Designing a minibinder against a mannose-6-phosphate isomerase type II domain protein

A tyrosine stands out among the charged residues of a strand at the start of the target, a mannose-6-phosphate isomerase type II C-terminal domain-containing protein from the Parcubacteria group. All structures and outcomes here are computed predictions, with none measured in an experiment.

Target sequence, possibly a single domain: MEEFYSKDILIGIKVSSFSSGTHPITNSSESIQIITLKQPVGTEVKIHGHRPENRVTTTLQECLIVKKGKIKIELYGQDKKHVTDIIINAGEFFILLNGIWAVHFLEDSEVVEVKNGPYKDDKISIEL

Starting minibinder, 63 residues: LFVHVQKEGNARILNISGDKEEINEAFPKIKALFPQAERDEDGDIIVEVKSMEELAQVFELIK

Folding the sequences together gives this model.
Amino acid sequence: MEEFYSKDILIGIKVSSFSSGTHPITNSSESIQIITLKQPVGTEVKIHGHRPENRVTTTLQECLIVKKGKIKIELYGQDKKHVTDIIINAGEFFILLNGIWAVHFLEDSEVVEVKNGPYKDDKISIEL
Amino acid sequence: LFVHVQKEGNARILNISGDKEEINEAFPKIKALFPQAERDEDGDIIVEVKSMEELAQVFELIK
């Protein structure tokens, strides 16, 4: 697992492989809650639900899960300084927690994008 | 400064990069607390930390 900081601010996480068991990847305070499960055959998550809760978040956070293909993420801090370029292959995912990014499709790809809701028209263009 | 972390269990290997003046200022402080800290071929600081407390100490030094 790789963590990316701008100063002391965690801006992104790349997950390439899963550790055995159940692992919260994002801190419980983050708007997006990402958990990996790696369990043997026969493991049961017993029948359950969740009570409704008032959930308020302001920061939009995203997870890009590459099903097929390959993408490159140009990662920037909120100060618009380039941090690094990150390759995400099929079977890997990247979590954007706090930052600015661009995405390049290096191959024909199938990607799942998960983000906190509800949907808002909140995208801004960034000039570097 | 930027910190790229390779995390495995409780251990983290940090690559600290960014402005050269900030790196040069930070390295002696980090070396004093973590004697195994090194500079790589690009001049980045490489240091292993083994807890969240040690990670927080590094962040205080690079502030």

The binder's first strand pairs with this target strand. Binder Leu1, Val3, Val5 and Lys7 make backbone hydrogen bonds with target Lys7, Tyr5, Glu3 and Met1, respectively, while the binder's second strand and second helix add side-chain contacts.

1. What happens with valine in place of the binder's Lys7 and aspartate in place of Glu21? Prediction: The design ranks better and becomes the current lead. Val7 keeps the backbone bond and packing with target Met1 and adds contact with target Glu3. Valine's branched side chain favors strands and may steady the pairing. Position 21, in the first helix, has no lasting target contact either way, though neither substitution is tested alone.

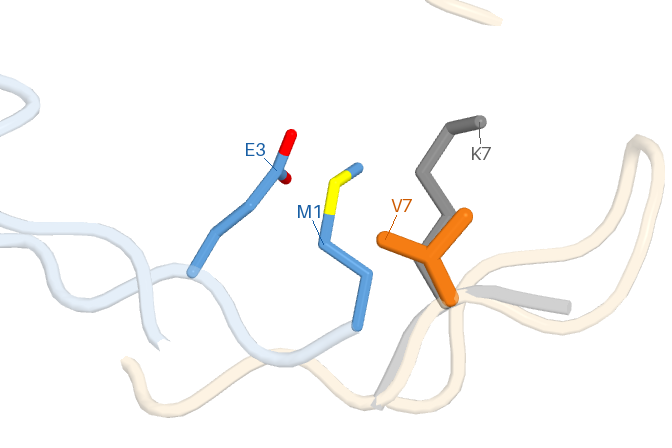
Valine in place of Lys7, with the old side chain gray, the new one orange and target Met1 and Glu3 blue. Here and below, any dashes link polar atoms that lie close in one sampled model; the text follows the consensus of the predictions, so the two can differ.

2. How does the current lead fare with leucine in place of Phe2, tyrosine in place of His4, asparagine in place of Phe59 and histidine in place of Lys63? Prediction: It ranks far worse, and no reliable bound arrangement emerges. In the current lead, Phe2 rests on target Lys81, His82 and Val83, His4 hydrogen-bonds to target Glu2, and Phe59 lies against target Tyr5, Lys7 and Asp8. Losing both phenylalanines may remove too much packing surface.

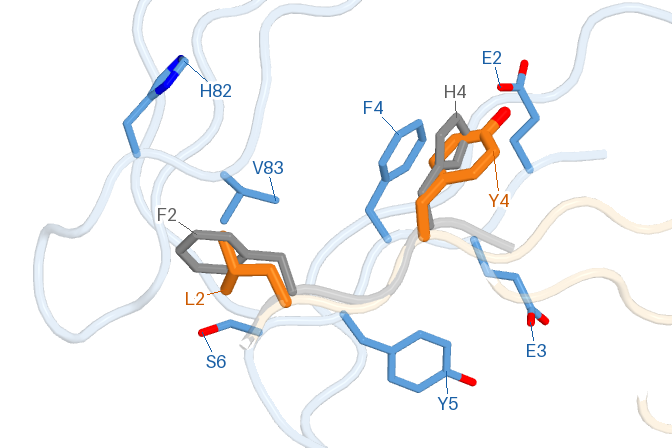
Leucine in place of Phe2 and tyrosine in place of His4, overlaid on the earlier pose near target Glu2, Phe4 and Val83.

3. What about histidine in place of Phe2 and methionine in place of Gln6? Prediction: The modelled interaction gets much weaker. His2 gains a hydrogen bond to the backbone of target His82 but keeps only Val83 as a packing partner. Met6 still touches target Glu2, without glutamine's hydrogen bond. The new polar contact apparently cannot repay these losses.

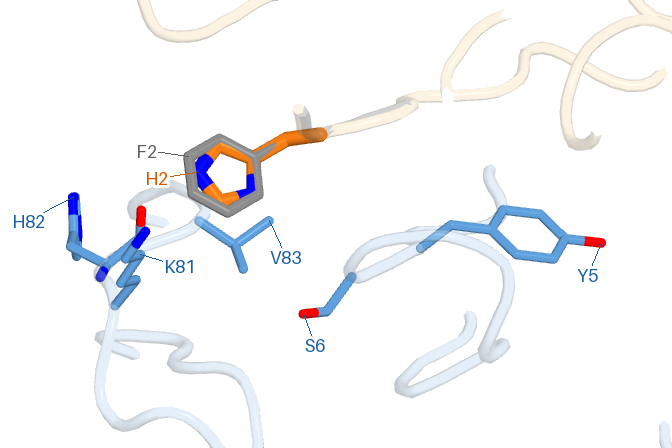
Histidine in place of Phe2, beside target Lys81, His82 and Val83.

4. What follows from leucine in place of Val3, aspartate in place of Gln6, methionine in place of Leu55 and arginine in place of Lys63? Prediction: The set is computed to be highly unfavorable, leaving the binder's placement uncertain. Aspartate could repel target Glu2, Gln6's hydrogen-bond partner, and leucine may fit target Tyr5 less neatly than Val3. The original Leu55 and Lys63 only graze the target.

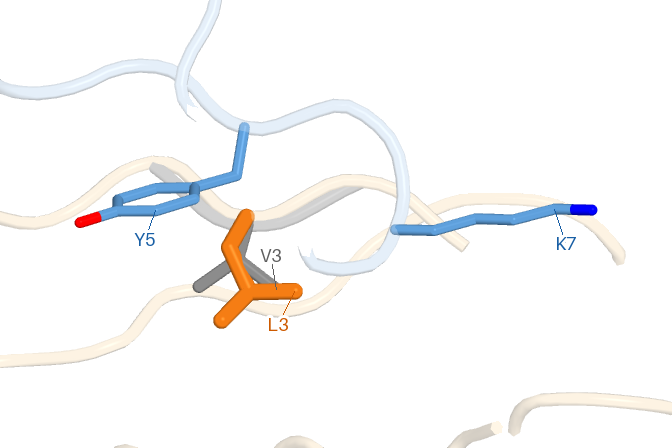
Leucine in place of Val3, with target Tyr5 and Lys7.

5. How does the first strand respond to lysine in place of Val3, asparagine in place of His4, tyrosine in place of Val5 and leucine in place of Val7? Prediction: The design ranks far worse and yields no trustworthy complex. Three valines that pair with target Tyr5, Glu3 and Met1 disappear together, which may cost the strand both its shape and its close fit.

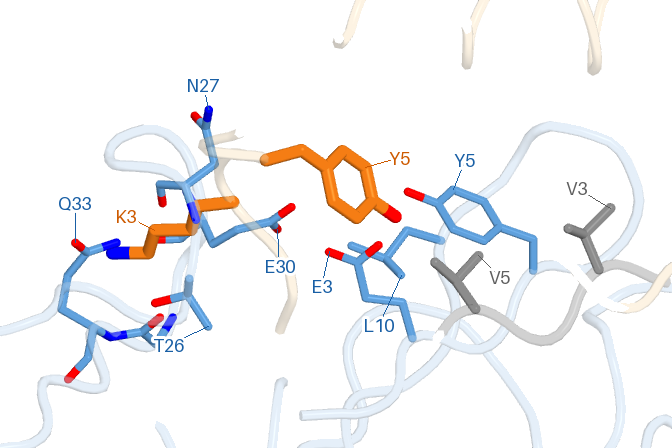
Tyrosine in place of Val5 and lysine in place of Val3, overlaid on the earlier pose near target Glu3 and Tyr5.

6. What comes of alanine in place of Leu1 and leucine in place of Val7? Prediction: Computed binding is greatly reduced. Both positions keep their contacts, but the binder shifts and its Gln6 loses both packing and a hydrogen bond with target Glu2. The substitutions may therefore act indirectly, by changing how the strand sits.

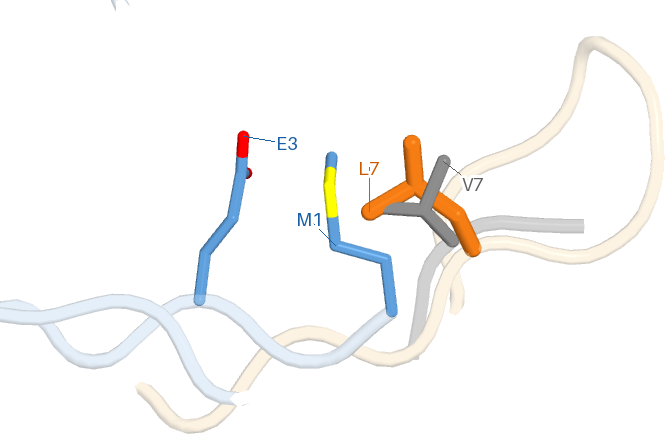
Leucine in place of Val7, next to target Met1 and Glu3.

7. What if the binder has methionine in place of Leu1, phenylalanine in place of His4, leucine in place of Val7 and methionine in place of Arg12? Prediction: It ranks far worse, with no dependable docking. Phenylalanine cannot reproduce His4's hydrogen bond to target Glu2, nor methionine Arg12's salt bridge to target Glu3. Depriving both acids of these partners is a plausible cause.

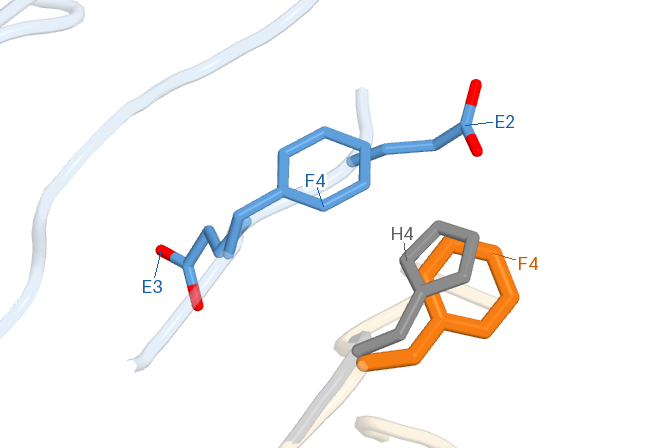
Phenylalanine in place of His4, overlaid on the earlier pose beside target Glu2, Glu3 and Phe4.

8. What results from valine in place of Gln6, lysine in place of Asn15, glutamine in place of Leu55 and arginine in place of Lys63? Prediction: The modelled interaction gets stronger, and all four substitutions pass into the current lead. Where Leu55 only brushes target Tyr5, Gln55 hydrogen-bonds to it from the second helix. Val6 gives up the bond to target Glu2, position 15 still has no steady contact, and Arg63 grazes target Asp8 as lysine does. Binder Val5 and Val7 also lose packing with target Glu3, and Phe59 with target Lys7. The new bond and valine's strand preference may outweigh these losses, but their contributions cannot be separated.

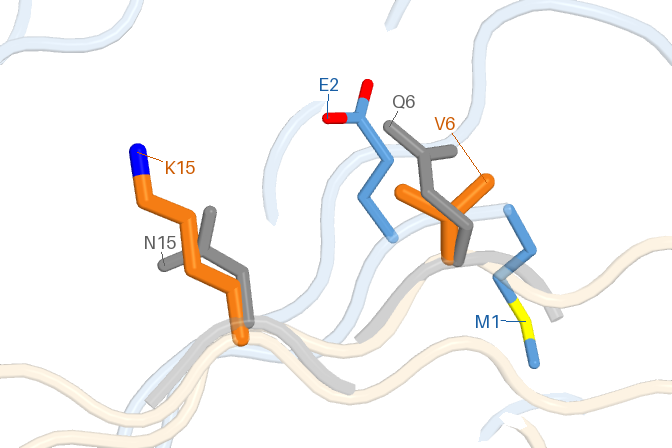
Valine in place of Gln6 and lysine in place of Asn15, with target Met1 and Glu2.

9. How do leucine in place of Val3 and asparagine in place of Arg63 affect the current lead? Prediction: They are expected to impair binding severely. Leu3 retains the backbone bond and packing with target Tyr5, while Asn63 loses a faint contact with target Asp8. Binder Phe59 regains contact with target Lys7, but Leu1 loses its backbone bond to that residue and Phe2 leaves target Ser6. The larger leucine may displace the start of the strand.

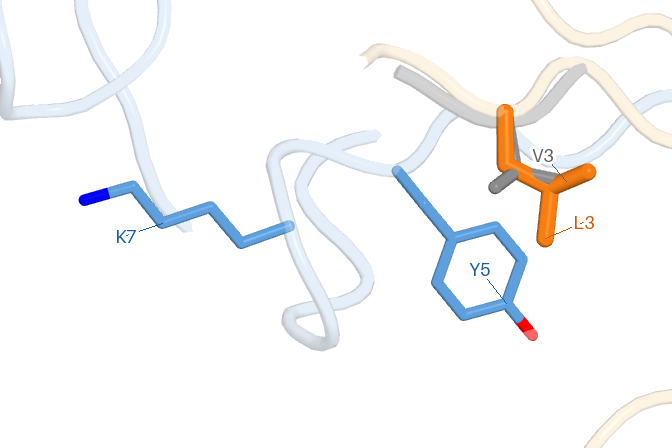
Leucine in place of Val3, alongside target Tyr5 and Lys7.

10. What happens with aspartate in place of Val3, phenylalanine in place of Met52, tyrosine in place of Phe59 and isoleucine in place of Arg63? Prediction: The design ranks far worse, and its position on the target is unresolved. Val3 and Phe59 both give target Tyr5 a nonpolar surface. Aspartate, charged and poorly suited to strands, is a likely source of trouble there.

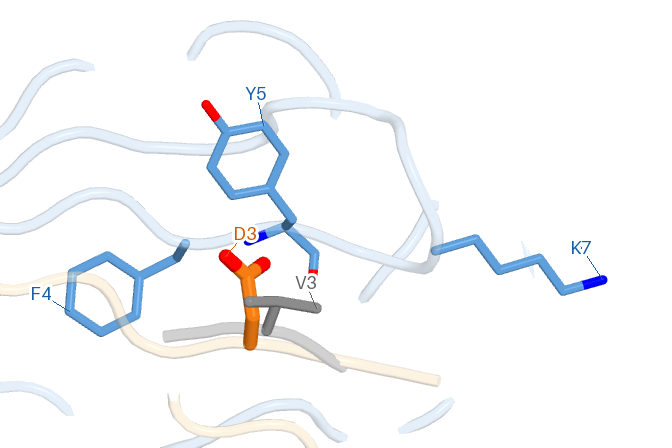
Aspartate in place of Val3, overlaid on the earlier pose near target Phe4, Tyr5 and Lys7.

11. What about histidine in place of Arg12 and aspartate in place of Phe59? Prediction: The pair is computed to be very unfavorable, with no convincing bound structure. Histidine, shorter and mostly neutral, is unlikely to keep the salt bridge to target Glu3. Aspartate removes the ring that meets target Tyr5 and would bring negative charge near target Asp8.

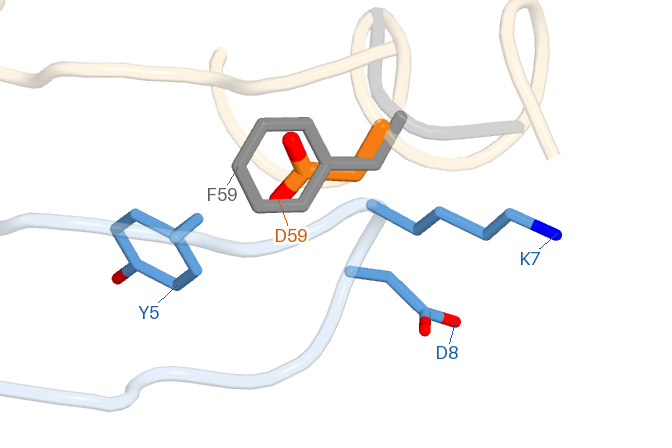
Aspartate in place of Phe59, overlaid on the earlier pose by target Tyr5, Lys7 and Asp8.

12. What is the effect of serine in place of Asp44 and lysine in place of Met52? Prediction: Modelled binding is essentially unchanged, and the current lead stays. These positions, in the fourth strand and second helix, make no persistent target contact before or after, which may be why the changes in charge are tolerated.

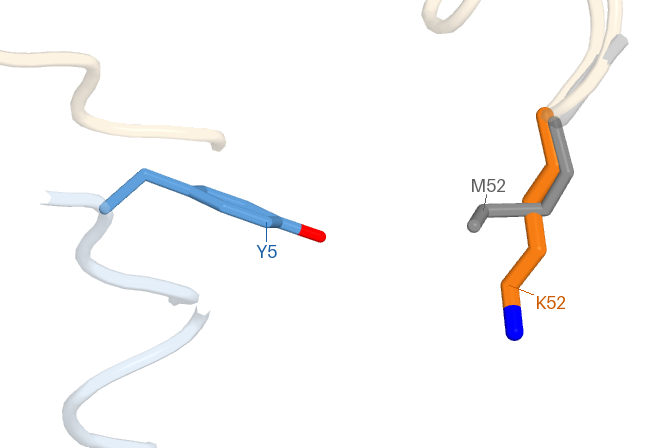
Lysine in place of Met52, shown with target Tyr5.

13. How does the binder fare with leucine in place of Ile13 and valine in place of Ile30? Prediction: It ranks about the same, and neither substitution is kept. Both are mild nonpolar exchanges, in the second strand and first helix, where neither old nor new residues steadily engage the target.

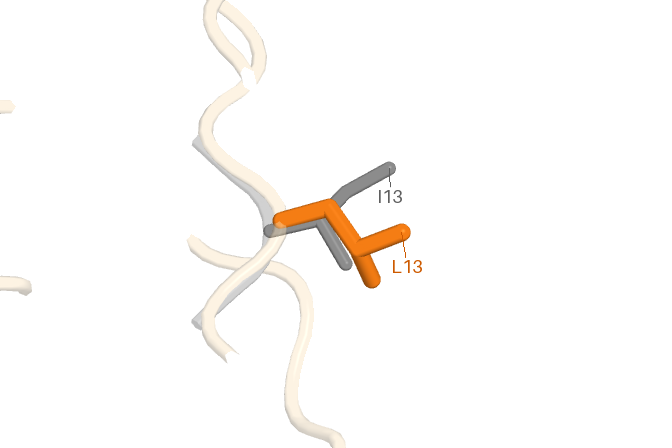
Leucine in place of Ile13, with no target residue near enough to draw.

14. What comes of phenylalanine in place of Leu1, serine in place of Val7, glycine in place of Phe59 and glutamate in place of Arg63? Prediction: The modelled interaction gets far weaker. Positions 1 and 7 keep their backbone bonds, but Ser7 stops packing against target Met1, and Gly59 loses target Tyr5 and Asp8. Glu63 also puts a like charge near Asp8. Backbone pairing alone seems insufficient.

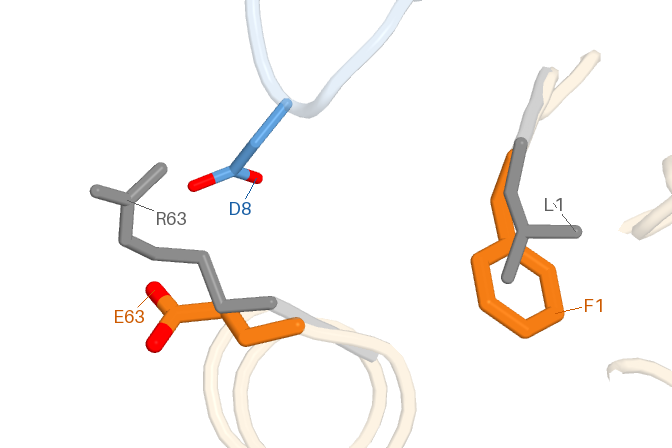
Phenylalanine in place of Leu1 and glutamate in place of Arg63, with target Asp8.

15. What if the binder carries glutamate in place of Leu1, tyrosine in place of Phe2, alanine in place of Val5 and aspartate in place of Arg63? Prediction: Computed binding is reduced. The backbone bonds at positions 1 and 5 survive, and Val7 regains contact with target Glu3. However, Tyr2 touches only Val83 of the target patch comprising Ser6, Lys81, His82 and Val83. Ala5 no longer reaches target Tyr5, nor position 63 target Asp8. Thinner packing probably contributes.

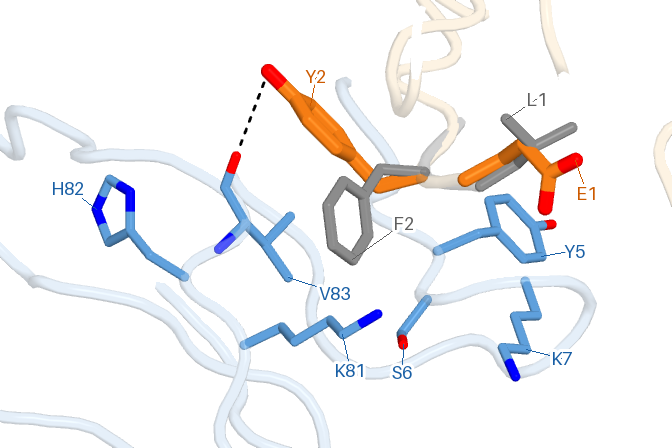
Tyrosine in place of Phe2 and glutamate in place of Leu1, near target Ser6, Lys7, His82 and Val83.

16. What results from glutamate in place of Val3, isoleucine in place of His4, glutamine in place of Arg12 and lysine in place of Met52? Prediction: The design ranks far worse and cannot be placed reliably. Lys52 is tolerated in design 12, so suspicion falls on the others. They would put a charge against target Tyr5 and remove both the hydrogen bond to target Glu2 and the salt bridge to target Glu3.

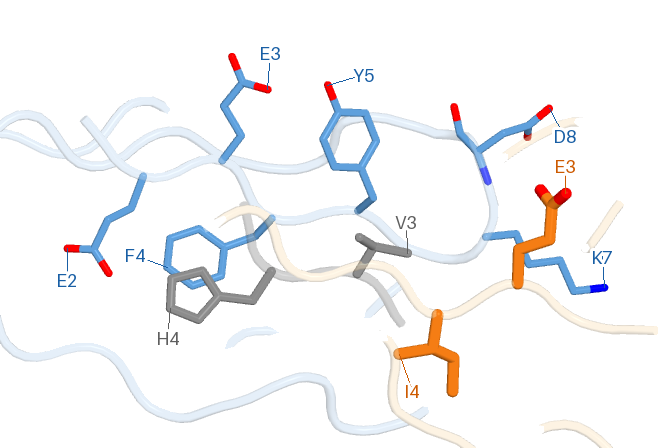
Glutamate in place of Val3 and isoleucine in place of His4, overlaid on the earlier pose near target Glu2, Phe4 and Tyr5.

17. What follows from lysine in place of Arg12, tryptophan in place of Gln55, threonine in place of Phe59 and histidine in place of Arg63? Prediction: Together they are expected to impair binding greatly, and the bound geometry is uncertain. Lysine preserves the charge facing target Glu3, though with less reach. Around target Tyr5, bulky tryptophan may disrupt the hydrogen bond from position 55, while threonine offers less surface than Phe59.

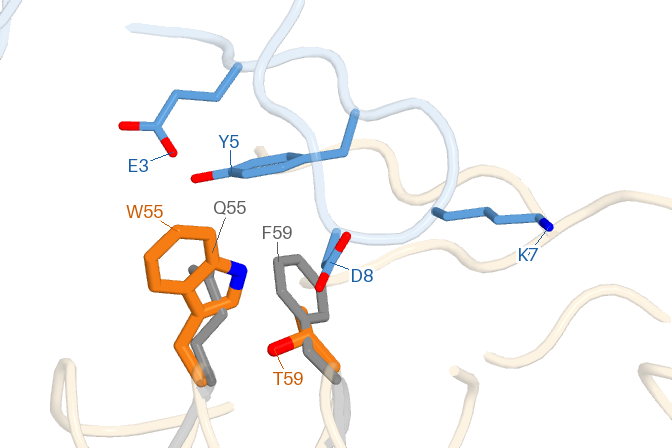
Tryptophan in place of Gln55 and threonine in place of Phe59, overlaid on the earlier pose by target Tyr5 and Asp8.

Design 8 is the best overall, ranking better than the start with a confidently predicted interface. It carries Val7 and Asp21 from design 1, plus Val6, Lys15, Gln55 and Arg63.

Final sequence: LFVHVVVEGNARILKISGDKDEINEAFPKIKALFPQAERDEDGDIIVEVKSMEEQAQVFELIR

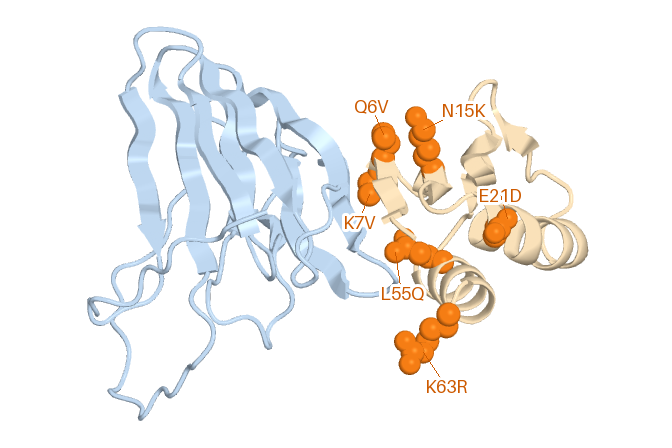
The final complex, with the target pale blue, the binder pale orange and side chains that differ from the start as orange spheres.

The predictions favor a binder that pairs with the target's opening strand through the backbone of positions 1, 3, 5 and 7, with compact valines at 3, 5 and 7. They favor surrounding target Tyr5 with nonpolar Val3, Val5 and Phe59 and a hydrogen-bonding Gln55. Binder Phe2 supplies a nonpolar ring for the patch around target Val83, while His4 offers target Glu2 a hydrogen bond and Arg12 offers target Glu3 a positive charge.

The predictions disfavor designs that put charge at position 3, lengthen Val3 or Val7 to leucine, give up either interface phenylalanine, remove His4 or Arg12, or bring acids near target Asp8. Because every design combines substitutions, these preferences for individual positions remain inferences.